# Side-chain swaps in a nanobody against an AbiEii/AbiGii family toxin

The surface covered by the binder in this study combines a short strand and the loop leading into it, a nearby hydrophobic loop, and an arginine-bearing turn between helical segments. It belongs to a nucleotidyl transferase AbiEii/AbiGii toxin family protein from Pseudomonadota, and the sequence shown may be one domain of that protein. All structures and outcomes here are model predictions, and experiments could give different answers.

Target sequence: MFYLDLFSALARHKVAYALIGGLAVSLHGVERATMDIDISVALAPDNLAALVEASRELGLVPVLPVPLENLGDPGLLRRWHEERHMEAFALRAPGLAGVTIDVLPFPPVDFAAMNGRAIVFDIGGVPVRVAAIDDLIALKRAVARPIDLADIDHLTRIKEQGA

Starting nanobody (VHH): EVQLQASGGGLVQPGGSLRLSCAASGIIFSLYDMSWYRQAPGKQREVVATIDTEGTTGYQDSVEGRFTISRDMAKNTVYLQMNSLKPEDTAVYFCNARLYLLGIYSYWGQGTQVTVSS

Modelled complex:
């Protein structure tokens, strides 16, 4: 239920994003459990402002004790990436334990290209923009935890079967 | 504040072995996933091996069976044992510490050169 509310809000606010990570892998047909939601977003100030408004509508708050509006500041996000080694700005829904939304502003795959290849899934009448299999593989190779390597194997098999 | 000090690189003949070490300071070591990456001249940095907080390991296909990642919680050190080295393994090797708490944070060590030459 919350996942559909999130993607519905992102669509209504016209946020340019691509779903990545474990949930994206699951939507491509890999059976595996995940609670976290990982998205990459366009860093244009108007897009980040739309993301902030969608987040406010859903009652999302940063995991760190900072104002939500900081997510809307691309210069601040870049400074945190460079100076604090931040890879994801994390949001949580109050009262929904264990679910976080990780916003990755600087993915190792160029966002504009990844977004252009993204697949739109209709899930319960809600459009969900999901990174293409090849982009998910590239993202997971950059991190390569055991779960990422397993995801690469599964995604590769799906791509080969669907070809 | 956070420091990852990689060492153990060098020149070795094909078929030889090296052991890389990366000592971590300024972190609570047990909370971090540790990884080794490498970068050859003119190529993108690529992951070689990973070890998570529970000790589960992962390897790039080209090194599996030849390389072993391990960690010593008492010494706050991650190791990469590299056996049966090939010229294709020639690269600068970097260690990385990655935290999935309160967001995602990633720290890089300075590299150590590994050269495998005939």

Residues are numbered sequentially along each chain, without an antibody numbering scheme. On the target, the hydrophobic loop holds V63 and L64, H85 and M86 lead into the strand at E87 and A88, and the turn and its flanking helices span R141 to L149. Every swap is made in the binder, and each design is compared with the incumbent, the best design so far. The first incumbent is the starting nanobody, which the model cannot place on the target with confidence.

## Y107W

Y107W, in CDR3, outperforms the starting nanobody in silico. The tyrosine has no reliable contacts to compare, whereas W107 lies against target H85 and hydrogen bonds to it. An indole offers a broad, flat face and an NH donor, both plausible matches for a histidine. This design becomes the incumbent.

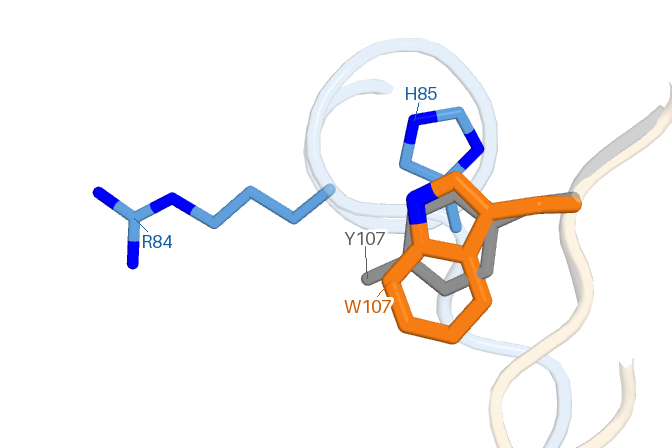
Y107W near target R84 and H85, with the old side chain in gray, the new one in orange and target residues in blue. In every panel, a dashed line is a polar contact in that particular model; the discussion ignores those that don't recur across predictions.

## D52T

Predicted binding is essentially unchanged by D52T in CDR2. The aspartate has no consistent partner, while the threonine rests against target R145. Elsewhere, binder V47 gains contact with target A142, and the hydrogen bond from binder T50 moves from the backbone of target A144 to that of V143. Binder T56 and R98 lose touch with target P146 and V143, respectively. The gains and losses appear to cancel, and the incumbent stays.

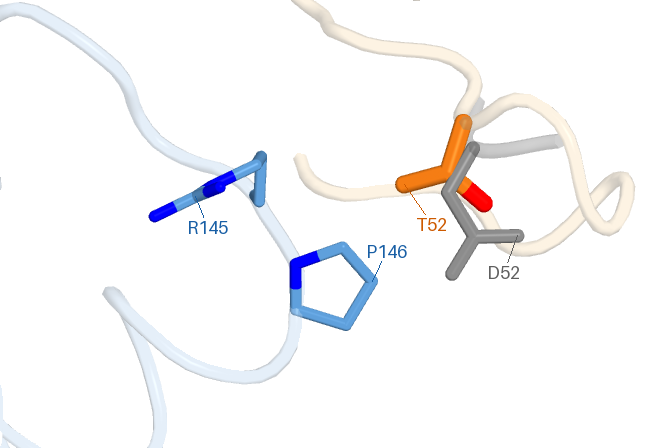
D52T with target R145 and P146.

## T50Y

With T50Y in CDR2, predicted binding falls sharply. The threonine hydrogen bonds to the backbone of target A144 and sits against A144 and R145, but the tyrosine variant has no dependable pose. A small hydroxyl side chain can approach the target's main chain closely, and a phenol ring is probably too large for that space. The swap is dropped.

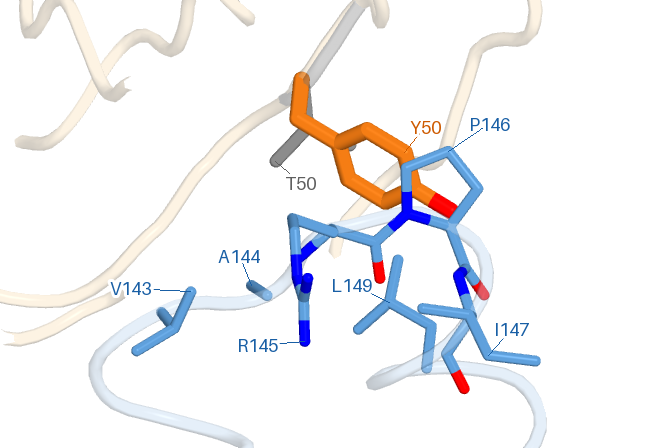
T50Y laid onto the earlier design's pose, with target V143 through I147 and L149.

## T56K

The CDR2 swap T56K performs about as well as the incumbent in silico. T56 rests on target P146, which the lysine only grazes. As with D52T, binder V47 reaches target A142, binder T50 switches its hydrogen bond from target A144 to V143, and binder R98 leaves V143. The position seems exposed enough to tolerate a long, charged side chain, but the swap is not kept.

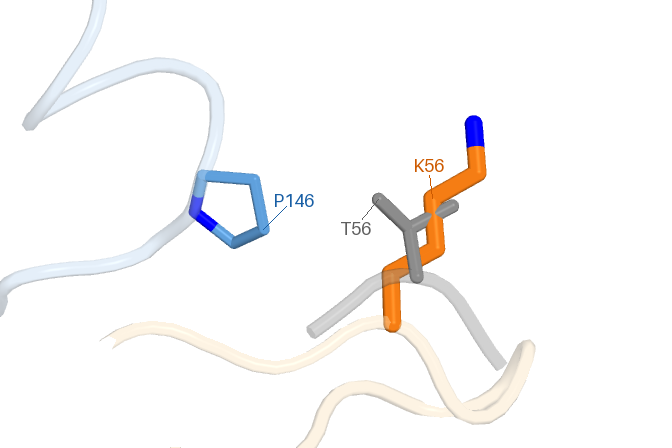
T56K beside target P146.

## I104W

I104W, in CDR3, underperforms badly in silico. I104 forms main-chain hydrogen bonds with the target strand at E87 and A88 and also nestles against those residues. With tryptophan, the binder's placement becomes uncertain. The bulky ring may keep the two backbones from pairing, and isoleucine is retained.

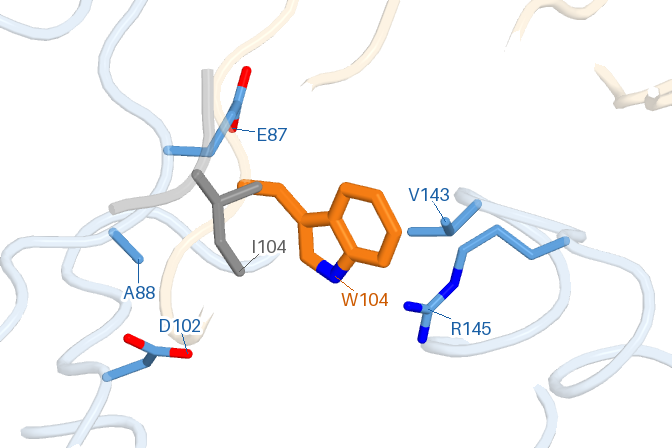
I104W laid onto the earlier design's pose, with target E87, A88, D102, V143 and R145.

## I104R

I104R also brings a large reduction in predicted binding and is discarded. No reliable pose remains to replace the isoleucine's strand contacts, even though target E87 might seem an attractive partner for arginine. Both replacements are larger than isoleucine and lack its beta branch, which favors an extended backbone. Together they suggest that this position needs a compact, strand-forming hydrophobic residue.

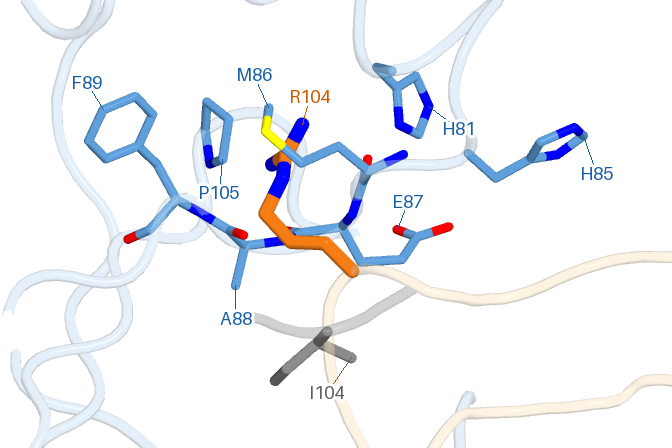
I104R laid onto the earlier design's pose, with target H81, H85 through F89, and P105.

## Y100E

Predicted binding is reduced by Y100E in CDR3. The tyrosine lies along target R145 and hydrogen bonds to it, while the glutamate variant cannot be placed with confidence. Glutamate could in principle form a salt bridge, but it lacks the aromatic face that suits an arginine side chain. Opposite charge apparently does not make up for the ring, and Y100 stays.

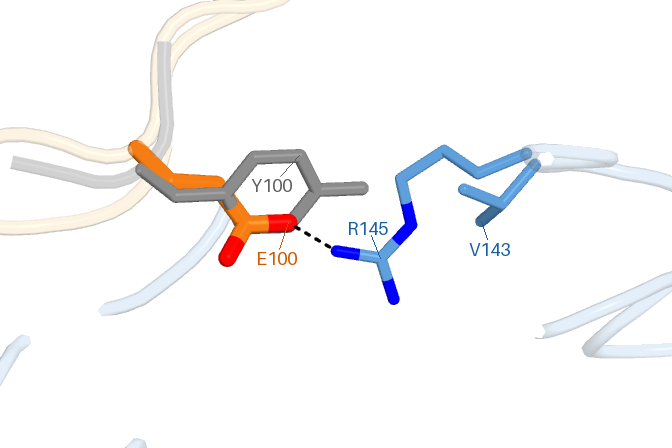
Y100E with target V143 and R145.

## T57V and G58T

The CDR2 pair T57V and G58T underperforms the incumbent in silico. Beforehand, T57 only brushes target P146, and G58 brushes P146 and L149. Afterwards the pose is unreliable. Losing the hydroxyl at 57 or adding a branched side chain at 58 could be responsible, but the effects cannot be separated. Neither swap is carried forward.

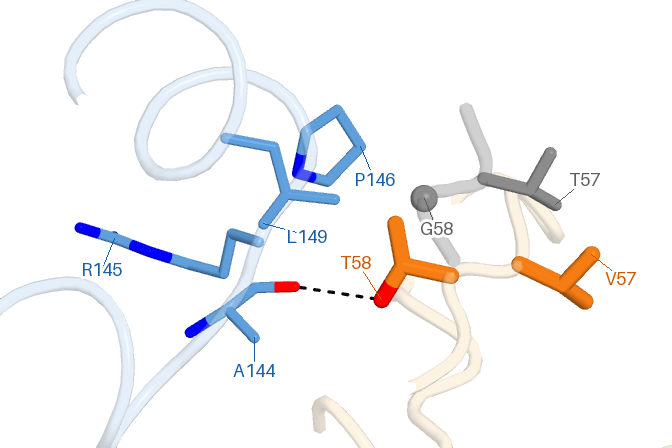
T57V and G58T with target A144, R145, P146 and L149.

## L102H

L102H, in CDR3, improves predicted binding. The leucine touches target V63 and L64, whereas the histidine keeps only V63, and binder R98 loses its contact with target V143. These losses do not explain the gain, although a more polar ring may suit a partly exposed position. The design becomes the incumbent.

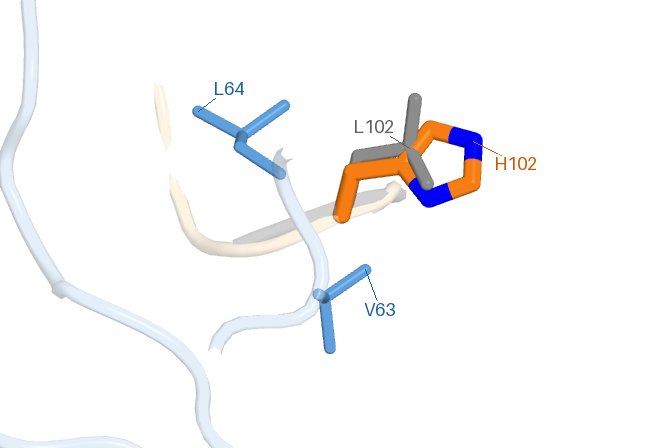
L102H with target V63 and L64.

## D33G

Predicted binding drops steeply with D33G in CDR1. The aspartate makes only marginal contact with target R145, yet the glycine variant has no trustworthy pose. So light a contact hardly accounts for the loss. The negative charge may complement the arginine from a distance, or glycine may loosen the loop. D33 is retained.

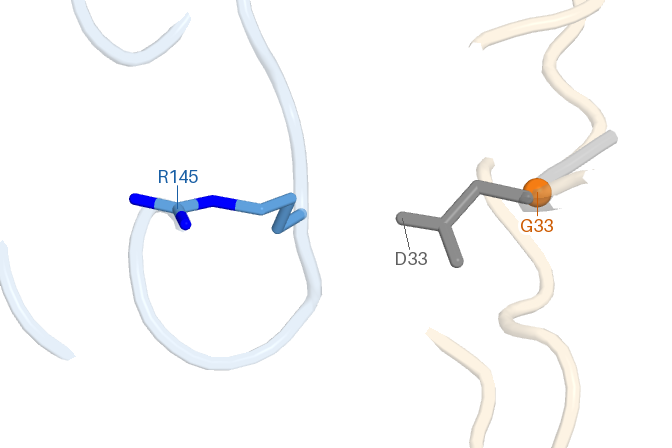
D33G near target R145.

## Y100R

The CDR3 swap Y100R underperforms by a wide margin in silico and is dropped. In the current incumbent, Y100 still lies against target R145, and arginine in its place leaves the binding mode unresolved. Since a negative and a positive replacement both reduce predicted binding, the lost ring is the likeliest shared cause. Repulsion from R145 may add to the penalty here.

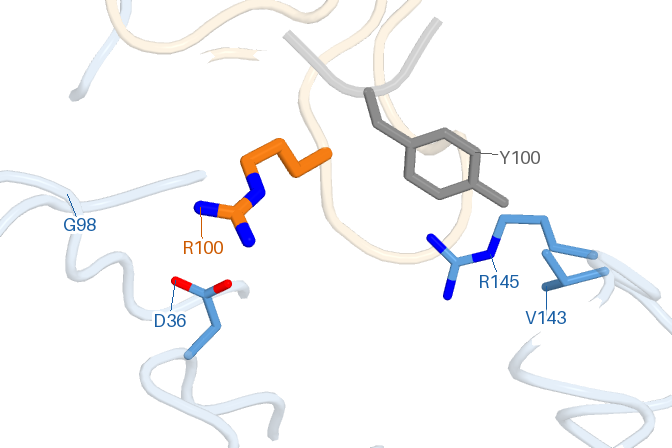
Y100R with target D36, G98, V143 and R145.

## T56A

T56A, in CDR2, outperforms the incumbent in silico and replaces it. Threonine and alanine both rest against target P146, so the contacts offer no clear explanation. A methyl group may be all that the proline ring requires, which would fit the earlier finding that lysine is tolerated but adds nothing.

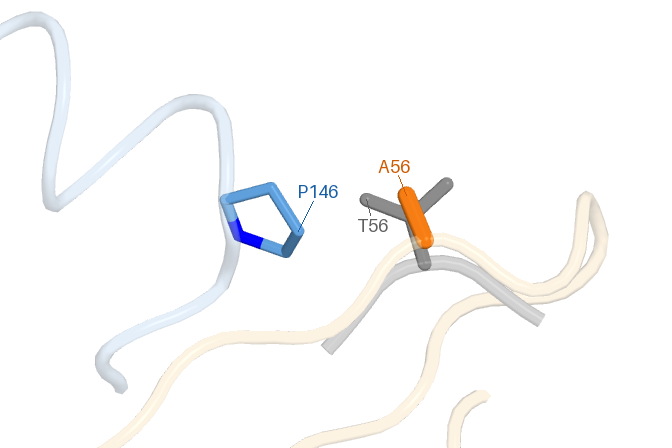
T56A beside target P146.

## D52T and G58S

Predicted binding is improved when D52T and G58S are made together in CDR2. At 52, a glancing contact with target P146 becomes a firm one. G58 only skims target A144, P146 and L149, whereas S58 hydrogen bonds to the A144 backbone and settles against the other two. Meanwhile, binder V47 loses contact with target V143, binder T50 loses its hydrogen bond to the V143 backbone, and binder A56 leaves P146.

D52T alone made no difference in an earlier background, which hints at a role for the serine, but G58S is never tested alone. Serine supplies a hydroxyl with less bulk than the threonine tried there alongside T57V. Both swaps enter the incumbent.

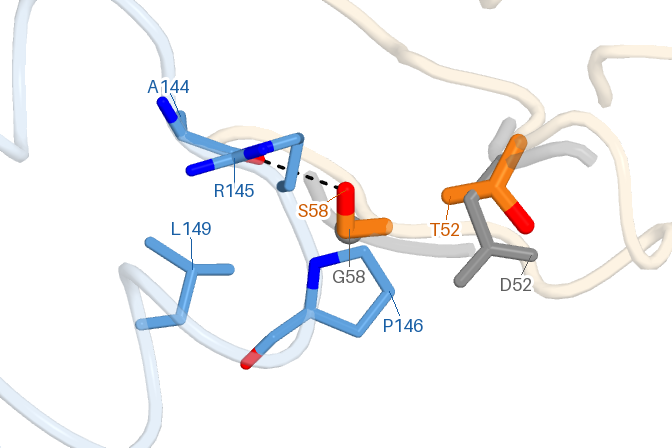
D52T and G58S with target A144, R145, P146 and L149.

## L101R and Y105F

Combining L101R and Y105F in CDR3 greatly reduces predicted binding. L101 has no persistent target contact, Y105 lies against target H85 and M86, and the double variant has no reliable placement. The added charge could disturb the loop or its approach to the target, or the tyrosine hydroxyl could matter. Neither swap can be singled out, and both are dropped.

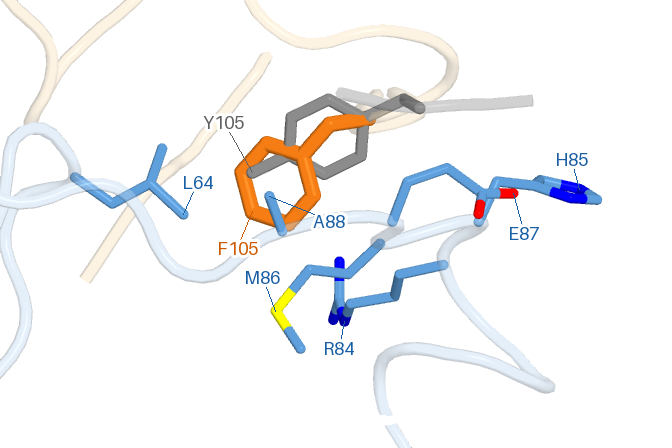
Y105F with target L64 and R84 through A88.

## L31D and E54D

L31D in CDR1 and E54D in CDR2 together outperform the incumbent in silico. Neither position contacts the target consistently before or after, although binder T52 shifts from target P146 to R145. Direct contacts therefore do not explain the result. Altered loop shape or added negative charge facing an arginine-bearing surface may contribute. Both swaps are kept.

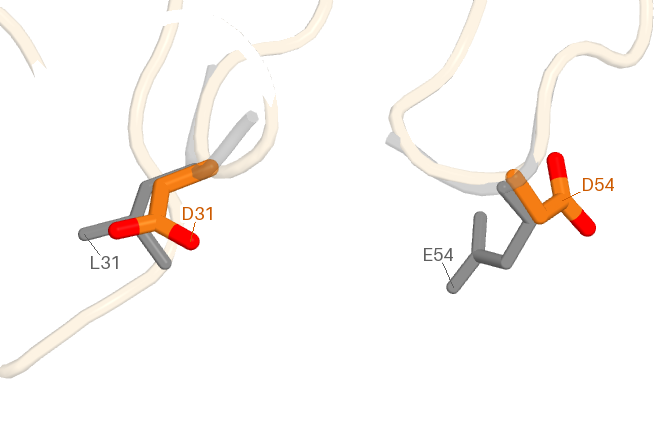
L31D and E54D, with no target residue close enough to be drawn.

## The final design

The best design overall carries L31D, D52T, E54D, T56A, G58S, L102H and Y107W. Its predicted binding is far better than that of the starting nanobody, and its interface is modelled with confidence.

Final sequence: EVQLQASGGGLVQPGGSLRLSCAASGIIFSDYDMSWYRQAPGKQREVVATITTDGATSYQDSVEGRFTISRDMAKNTVYLQMNSLKPEDTAVYFCNARLYLHGIYSWWGQGTQVTVSS

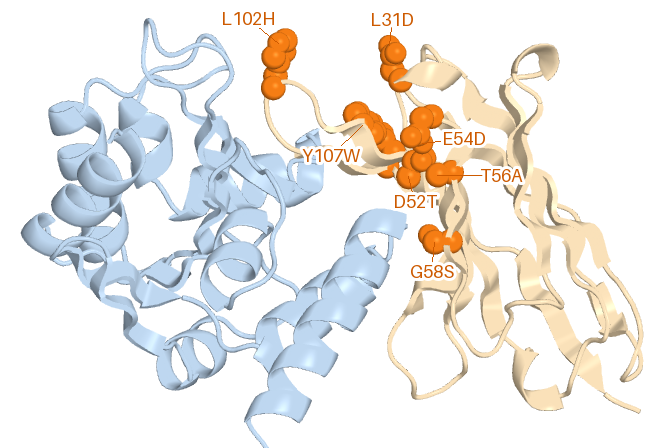
The final complex, with the target in pale blue, the binder in pale orange and side chains that differ from the start as orange spheres.

## What the predictions favor on this target

The predictions favor a binder that grips two neighboring patches. At the target strand and its lead-in loop, CDR3 pairs backbone to backbone, through I104 with target E87 and A88 and through S106 with target H85. Position 104 suits a compact, branched hydrophobic residue. Aromatic side chains cover the loop, with binder Y105 against target H85 and M86 and binder W107 hydrogen bonded to H85. Binder H102 adds contact with target V63.

At the turn, target R145 is met by an aromatic ring at binder position 100 and small threonines at 50 and 52. Exposed target backbone takes hydrogen bonds from binder hydroxyls, with framework Y37 reaching A142 and S58 reaching A144, beside framework V47. Small residues suit the CDR2 positions near target P146, and binder D33 is worth preserving despite its light contact.

The predictions disfavor bulk at binder position 50, tryptophan or arginine at 104, glycine at 33, and either charge in place of Y100. They also disfavor T57V with G58T and L101R with Y105F, though only as pairs.